# Side-chain swaps in a nanobody against a TPR repeat-containing protein

The target was a TPR repeat-containing protein from Cyanophyceae.

Target sequence: MKYQTISEMENLIAAFNNCTLPRCKWHHVAHLTVALWYLSQYKEQEAISRLRQGIQQYNAAMGIKTTKDGGYHETMTLFWIQIVHHYLLAAVARNSLLEFANGLIQTYGDKNLPLKYYSRDLLMSWEARSNWIEPDLKPLDI

Starting nanobody (VHH), numbered sequentially rather than by an antibody scheme: QVQLVETGGGLVQPGGSLRLSCTASGFTFDINIATWYRQAPGKQRELVAVIMSDGGRTNYTDSVRGRFTISRDNTKNMVYLQMNSLKPEDTAVYYCNVNLLDSWGQGTQVTVSS

Here is the predicted structure of the unmutated complex.
């Protein structure tokens, strides 16, 4: 997926924020887009707080329950926030939020990246879903 | 609405130094990410430096690394670019940006004449 205009991104972000984004459009690329926007607009700790609340509010509006197999996931949420934050700092390419978003999608569009750092059993645990847990396979040194 | 004012540009000899300042106003949010860009005649605007709010984590494009230093003063909503060891290829209009917004100032001209 690649955004053609900033308005495309802004419309997606607004729809997430007001809980009208269709569930089928709340895919990995949409998660990255919303995380990038919050991290560009707020201090890191405030962005994390807003994203945590926003995802939980969106899930509630869509009837998505948190279970061992789905719903809100704290470790995954914070993992991807760290990736996006690192990307924002490390990216030497360009020039606008649109370009940052498209580069982020191209670089980190594989939603399975956490499995390089976490065993599947650990990620599926209630401990990882409820709290930040450090990677068990490989340290996240970014 | 966000207003960005860049100052501190000028004419300088190769090897010289300049300090650019950016004043950001007209908003109620905190600045998380601040950036400097530059645009030389006939070229696209390019990123020069980035700084995050969380203790001054920074990055630079390779052509300025080691010569330029981005900094910020959050109490004044100011962003700075210290430019040392200036080269003719650094000649450009320099723009700051905050939070990756699509709001731009007039920029400040830096000219390094050999």

All structures and binding outcomes here were computed, not measured, and experiments might tell a different story.

## 1. R57K

Computationally, the binder carrying R57K in CDR2 bound more favorably than its parent, the starting design. The arginine had formed a salt bridge with target E44, hydrogen-bonded to target H85 and rested against target L89. Lysine gave up both polar interactions and simply lay against H85 and L89. That looked like a poor trade, so the contacts did not explain the gain. This variant became the parent.

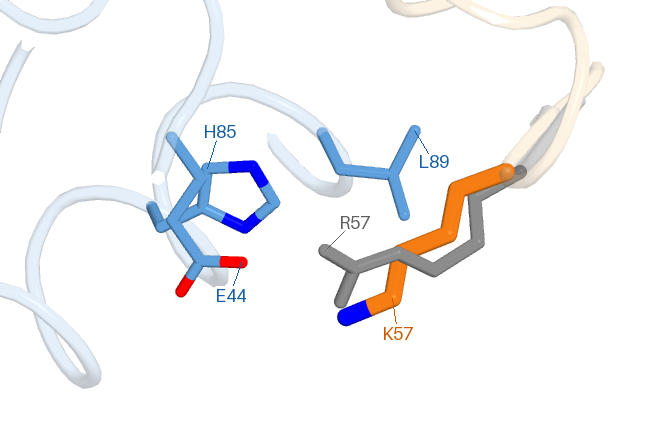
R57K, with the old side chain in gray, the new one in orange and target E44, H85 and L89 in blue. The close-ups each come from a single predicted structure, whose polar contacts are dashed; the text follows the consensus of the predictions, so the two can differ.

## 2. D30E

Per the model, D30E in CDR1 probably impaired recognition of the target. In the parent, the aspartate only grazed target Q41. Glutamate, one methylene longer, also brushed target K43 but formed no salt bridge with it. The extra length may have added flexibility without buying a useful interaction, and D30 stayed.

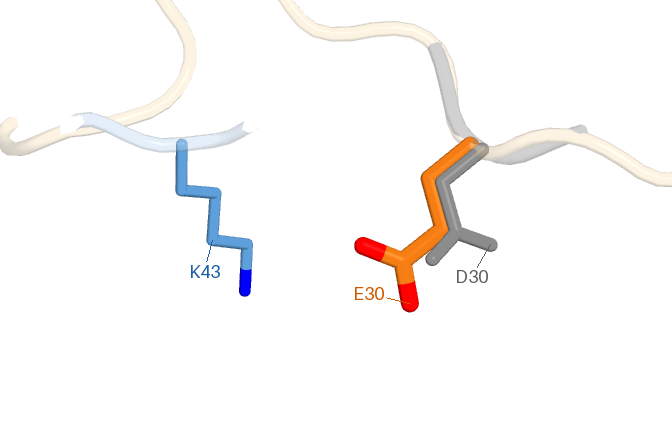
The D30E swap, shown with target K43.

## 3. I33V

The CDR1 variant I33V was a large predicted regression from the parent. Isoleucine had sat against target S40 and L88, whereas with valine the binder could not be placed reliably on the target. Valine keeps the branched shape but is one carbon smaller, which suggested that the full reach of isoleucine mattered here. The swap was dropped.

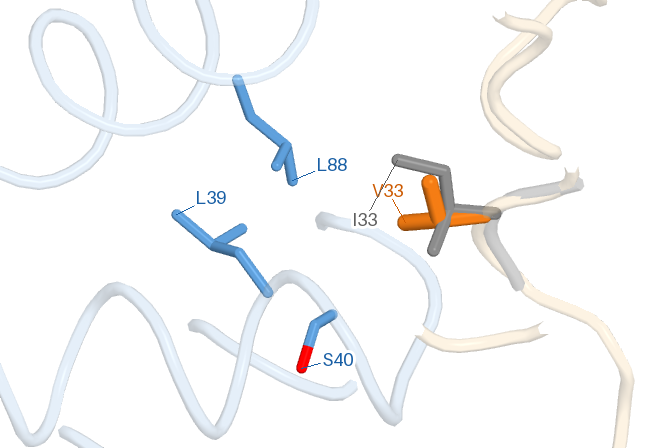
The I33V swap, with target L39, S40 and L88.

## 4. M52L

M52L in CDR2 neither helped nor hurt predicted binding. Methionine had made only glancing contact with target L39, H85 and L89, while leucine settled more firmly against the latter two. Either hydrophobic side chain apparently served in this setting, and the closer fit brought no clear benefit. The parent kept M52.

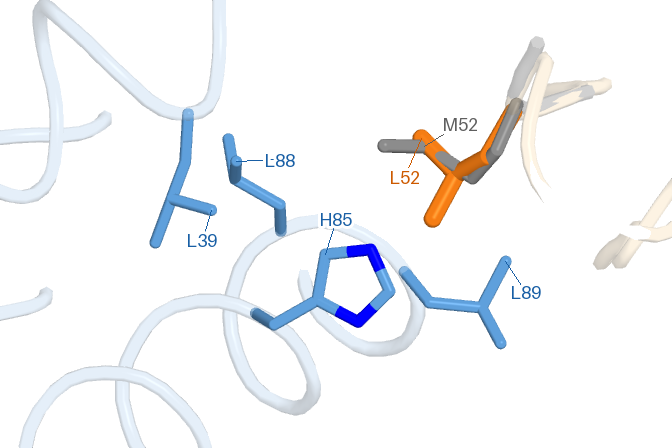
The M52L swap, with target L39, H85, L88 and L89.

## 5. L100V

What L100V in CDR3 did, basically, was sharply reduce predicted binding. The binder's leucine had nestled against target S40, L97 and F100, a largely hydrophobic patch. The valine variant gave no trustworthy bound arrangement. Being shorter and branched nearer the backbone, valine probably could not reach far enough to cover that patch. Leucine was retained.

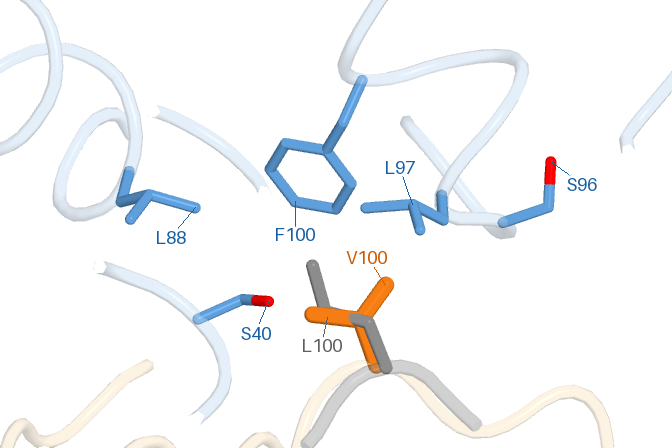
The binder's L100V swap, with target S40, L88, S96, L97 and F100.

## 6. N59M

In the calculations, the binder carrying N59M in CDR2 bound far less favorably than the parent. Asparagine had both leaned on target L89 and hydrogen-bonded to its backbone. Methionine offers hydrophobic surface but cannot replace the amide's hydrogen bonding, which may be why the binder's position became uncertain. N59 stayed.

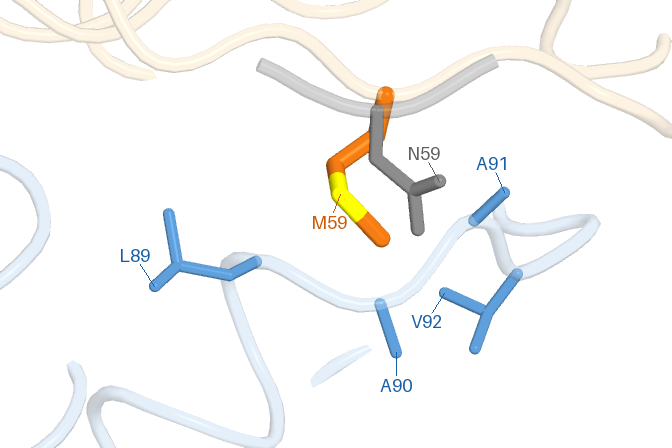
The N59M swap, with target L89, A90, A91 and V92.

## 7. N32H

According to the model, N32H in CDR1 probably impaired recognition severely. The asparagine had hydrogen-bonded to the backbone of target L39, Y42 and K43 while fitting against target Q41 and Y42, where a helix gives way to a loop. No dependable complex emerged with histidine. Backbone groups have little freedom to adjust to a new partner, so the bulkier ring probably could not reproduce the small amide's geometry. The swap was discarded.

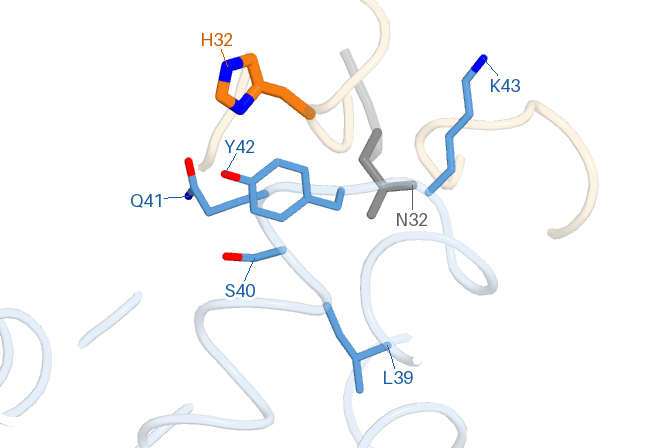
The N32H swap, with target L39, S40, Q41, Y42 and K43.

## 8. V50L

The CDR2 variant V50L was a predicted improvement on the parent. Valine had rested on target L89, yet the larger leucine only skimmed target L88 and L89. The gains appeared nearby: binder M52 closed onto target H85 and L89, and binder D54 met target K43. Meanwhile, binder L47 lost contact with target V92, as did binder L100 with target S40. The benefit therefore seemed to come from a resettling of the interface more than from leucine's own contacts. V50L joined R57K in the parent.

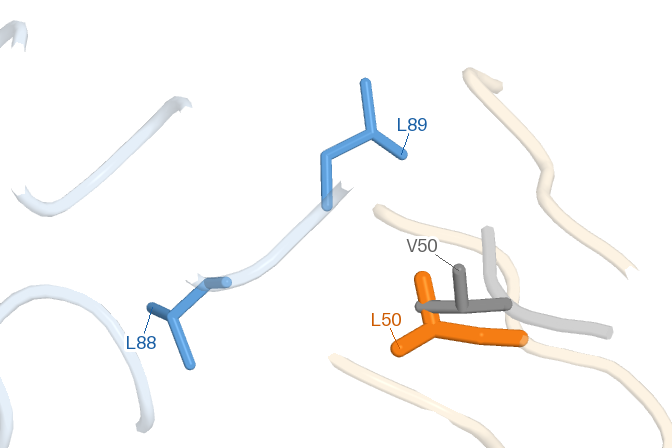
The V50L swap, with target L88 and L89.

## 9. L101I

Binding was modelled for L101I in CDR3, and the swap hurt it. Leucine had made a faint contact with target Q41, and isoleucine had no persistent target contact. So small a loss hardly explained the result, although moving the branch toward the backbone might have disturbed the loop beside binder L100. The parent kept L101.

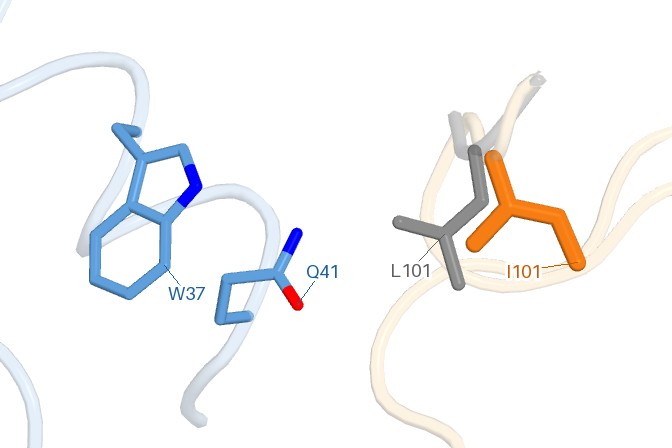
The L101I swap, with target W37 and Q41.

## 10. G56D

In essence, G56D in CDR2 boosted predicted binding. Neither glycine nor aspartate made lasting contact with the target. Elsewhere, binder L50 now sat against target L89, and the binder's framework residue L47 regained target V92 and made a backbone hydrogen bond to target N95. Binder Y37 lost a hydrogen bond to the backbone of target R94. Replacing a flexible glycine may have favored a loop shape that seated the binder better, though the added charge could also have contributed. G56D was carried forward with V50L and R57K.

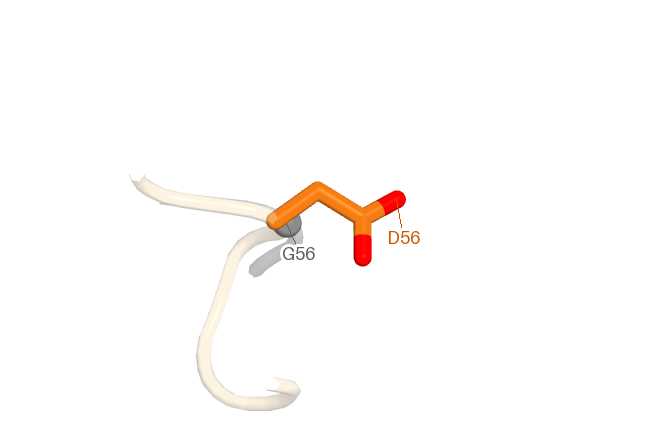
The G56D swap, with no target residue near enough to be drawn.

## 11. K57R

Computationally, the binder carrying K57R, which restored the original CDR2 residue, bound far less favorably than the parent. Lysine had by now been resting on target L89 alone. Arginine kept that contact and recovered its salt bridge to target E44 and hydrogen bond to target H85. However, binder N32 lost its contact with target Q41 and its hydrogen bond to the backbone of target K43, and binder M52 parted from target L88.

Lysine had thus been preferred in both backgrounds. One reading was that accommodating arginine compromised the fit elsewhere, despite its attractive local interactions. K57 stayed.

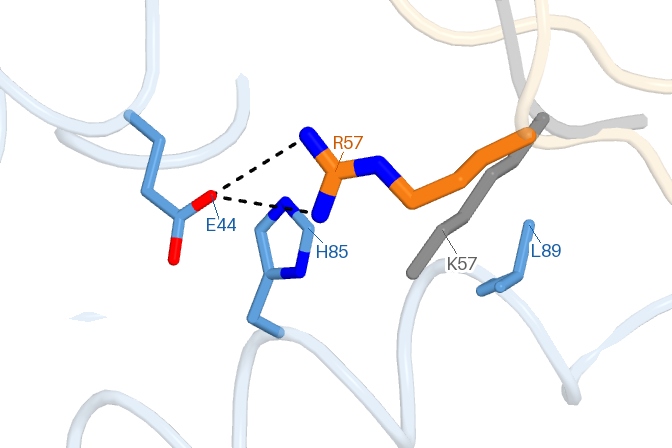
The K57R swap, with target E44, H85 and L89.

## 12. S53W

Per the model, S53W in CDR2 probably caused a large loss of recognition. Both serine and tryptophan lay against target K43, but the binder's neighboring D54 came away from target K43 and E44 and lost its hydrogen bond to the E44 backbone. A new contact between binder N99 and target S40 did not compensate. The bulky indole probably pushed this part of the loop out of position, and serine was kept.

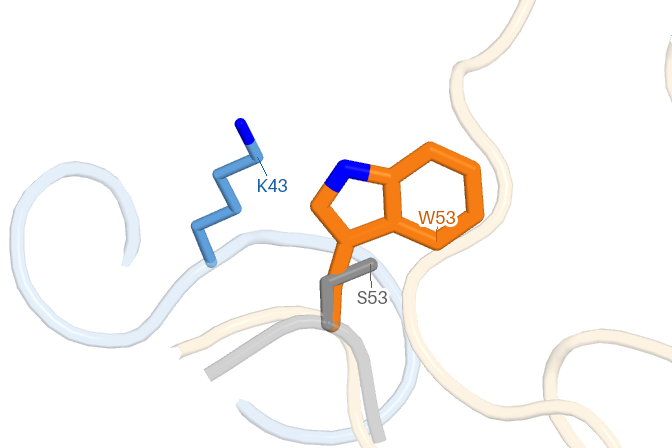
The S53W swap, shown with target K43.

## 13. L100K

The CDR3 variant L100K marked a steep predicted decline from the parent. Where leucine had fitted against target S40, L97 and F100, lysine left the binder without a convincing placement. Lysine has ample length, but burying its charge against leucine and phenylalanine would be costly. Together with L100V, this suggested that the site needed both reach and hydrophobicity. L100 remained.

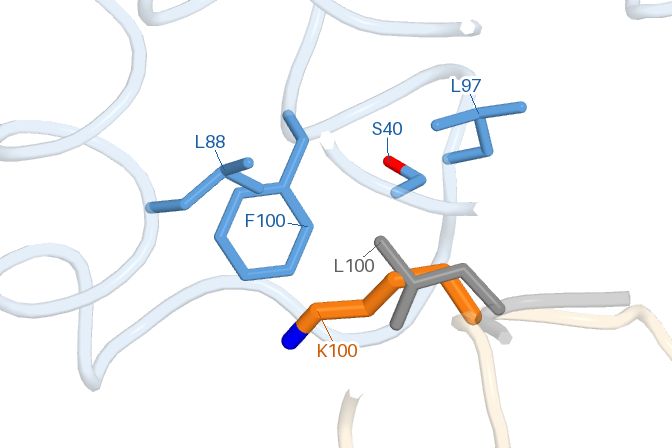
The binder's L100K swap, with target S40, L88, L97 and F100.

## 14. S53D

When binding was computed for S53D in CDR2, the swap hurt it. Aspartate touched target K43 as serine had, but the opposite charges formed no salt bridge. The contacts gave no clear cause for the decline. Possibly another carboxylate was unwelcome so close to binder D54 and D56. Small, neutral serine had fared better than either replacement and stayed in the parent.

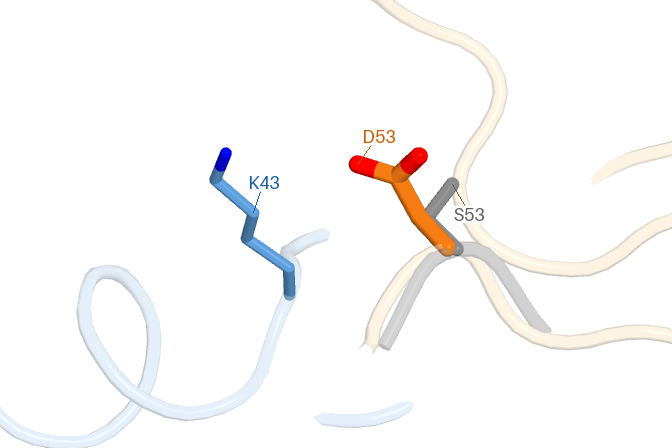
The S53D swap, shown with target K43.

## 15. N99G

The net effect of N99G in CDR3 was to reduce predicted binding. Glycine preserved the backbone hydrogen bond to target Q41 but lost asparagine's packing against that residue. Binder N32 also lost its contact with Q41 and its hydrogen bond to the target K43 backbone, and binder R45 lost its backbone hydrogen bond to target N95.

In exchange, binder F29 met target Y42, while target K43 gained a salt bridge from binder D30 and packing from binder N32. The binder seemed to have shifted into a less favorable seat, and the swap was not kept.

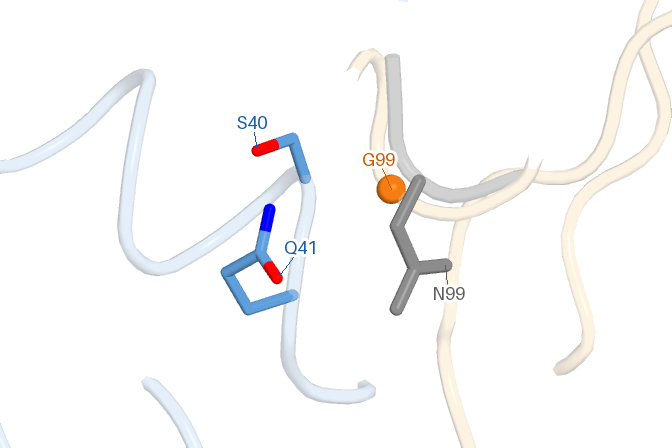
The N99G swap, with target S40 and Q41.

## 16. D54E

In the calculations, the binder carrying D54E in CDR2 bound much less favorably than the parent. Aspartate had fitted against target K43, E44 and H85, hydrogen-bonding to H85 and to the E44 backbone. Glutamate kept only the bond to the backbone, and binder M52 lost contact with target L88. With the charge unchanged, the likely cause was the extra methylene carrying the carboxylate out of its snug position. D54 was retained.

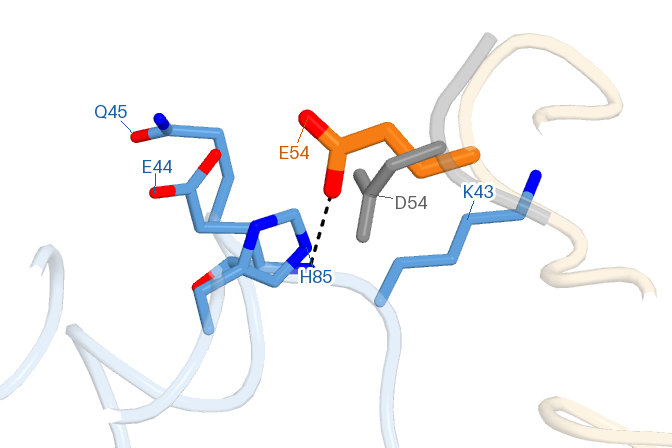
The D54E swap, with target K43, E44, Q45 and H85.

## The final design and what this target wants

The best design combined V50L, G56D and R57K, all in CDR2. It was predicted to bind far better than the starting nanobody, and its interface was modelled with confidence.

Final sequence: QVQLVETGGGLVQPGGSLRLSCTASGFTFDINIATWYRQAPGKQRELVALIMSDGDKTNYTDSVRGRFTISRDNTKNMVYLQMNSLKPEDTAVYYCNVNLLDSWGQGTQVTVSS

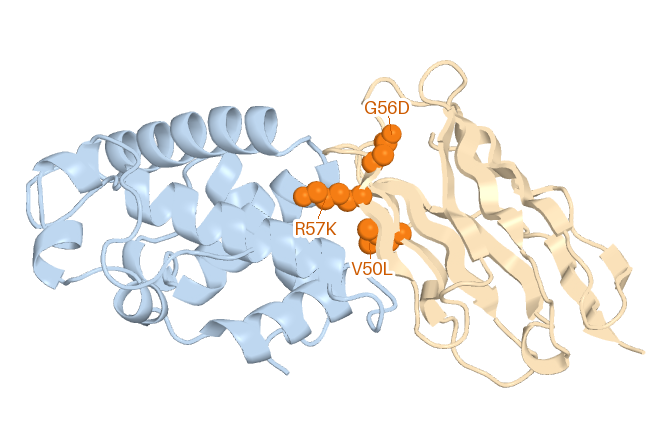
The whole final complex, with the target in pale blue, the binder in pale orange and the side chains that differ from the start as orange spheres.

Along target residues L39 to E44, the predictions favored short polar side chains on the binder. Asparagine at 32 and aspartate at 54 hydrogen-bonded to the target backbone, small, neutral serine at 53 lay beside target K43, and asparagine at 99 rested on target Q41. Binder N59 provided a similar polar anchor on the backbone of target L89.

On the target's hydrophobic surfaces, the predictions favored nonpolar side chains with enough reach: binder L100 against target L97 and F100, binder I33 against target L88, and binder L50 and M52 around target L89. Leucine was also tolerated at 52 when tried. Lysine was preferred to arginine at binder position 57, and aspartate to glycine at the noncontacting position 56. The binder's framework residues Y37, R45 and L47 engaged the target loop around V92 and N95, but were never varied.

The predictions argued against shortening binder positions 33 or 100, putting a charge at 53 or 100, enlarging 32, 53 or 54, or removing the amide at 59 or 99. Even conservative swaps at the peripheral positions 30 and 101 were unfavorable. Overall, they favored preserving backbone hydrogen bonds and close packing over gaining a salt bridge to target K43 or E44.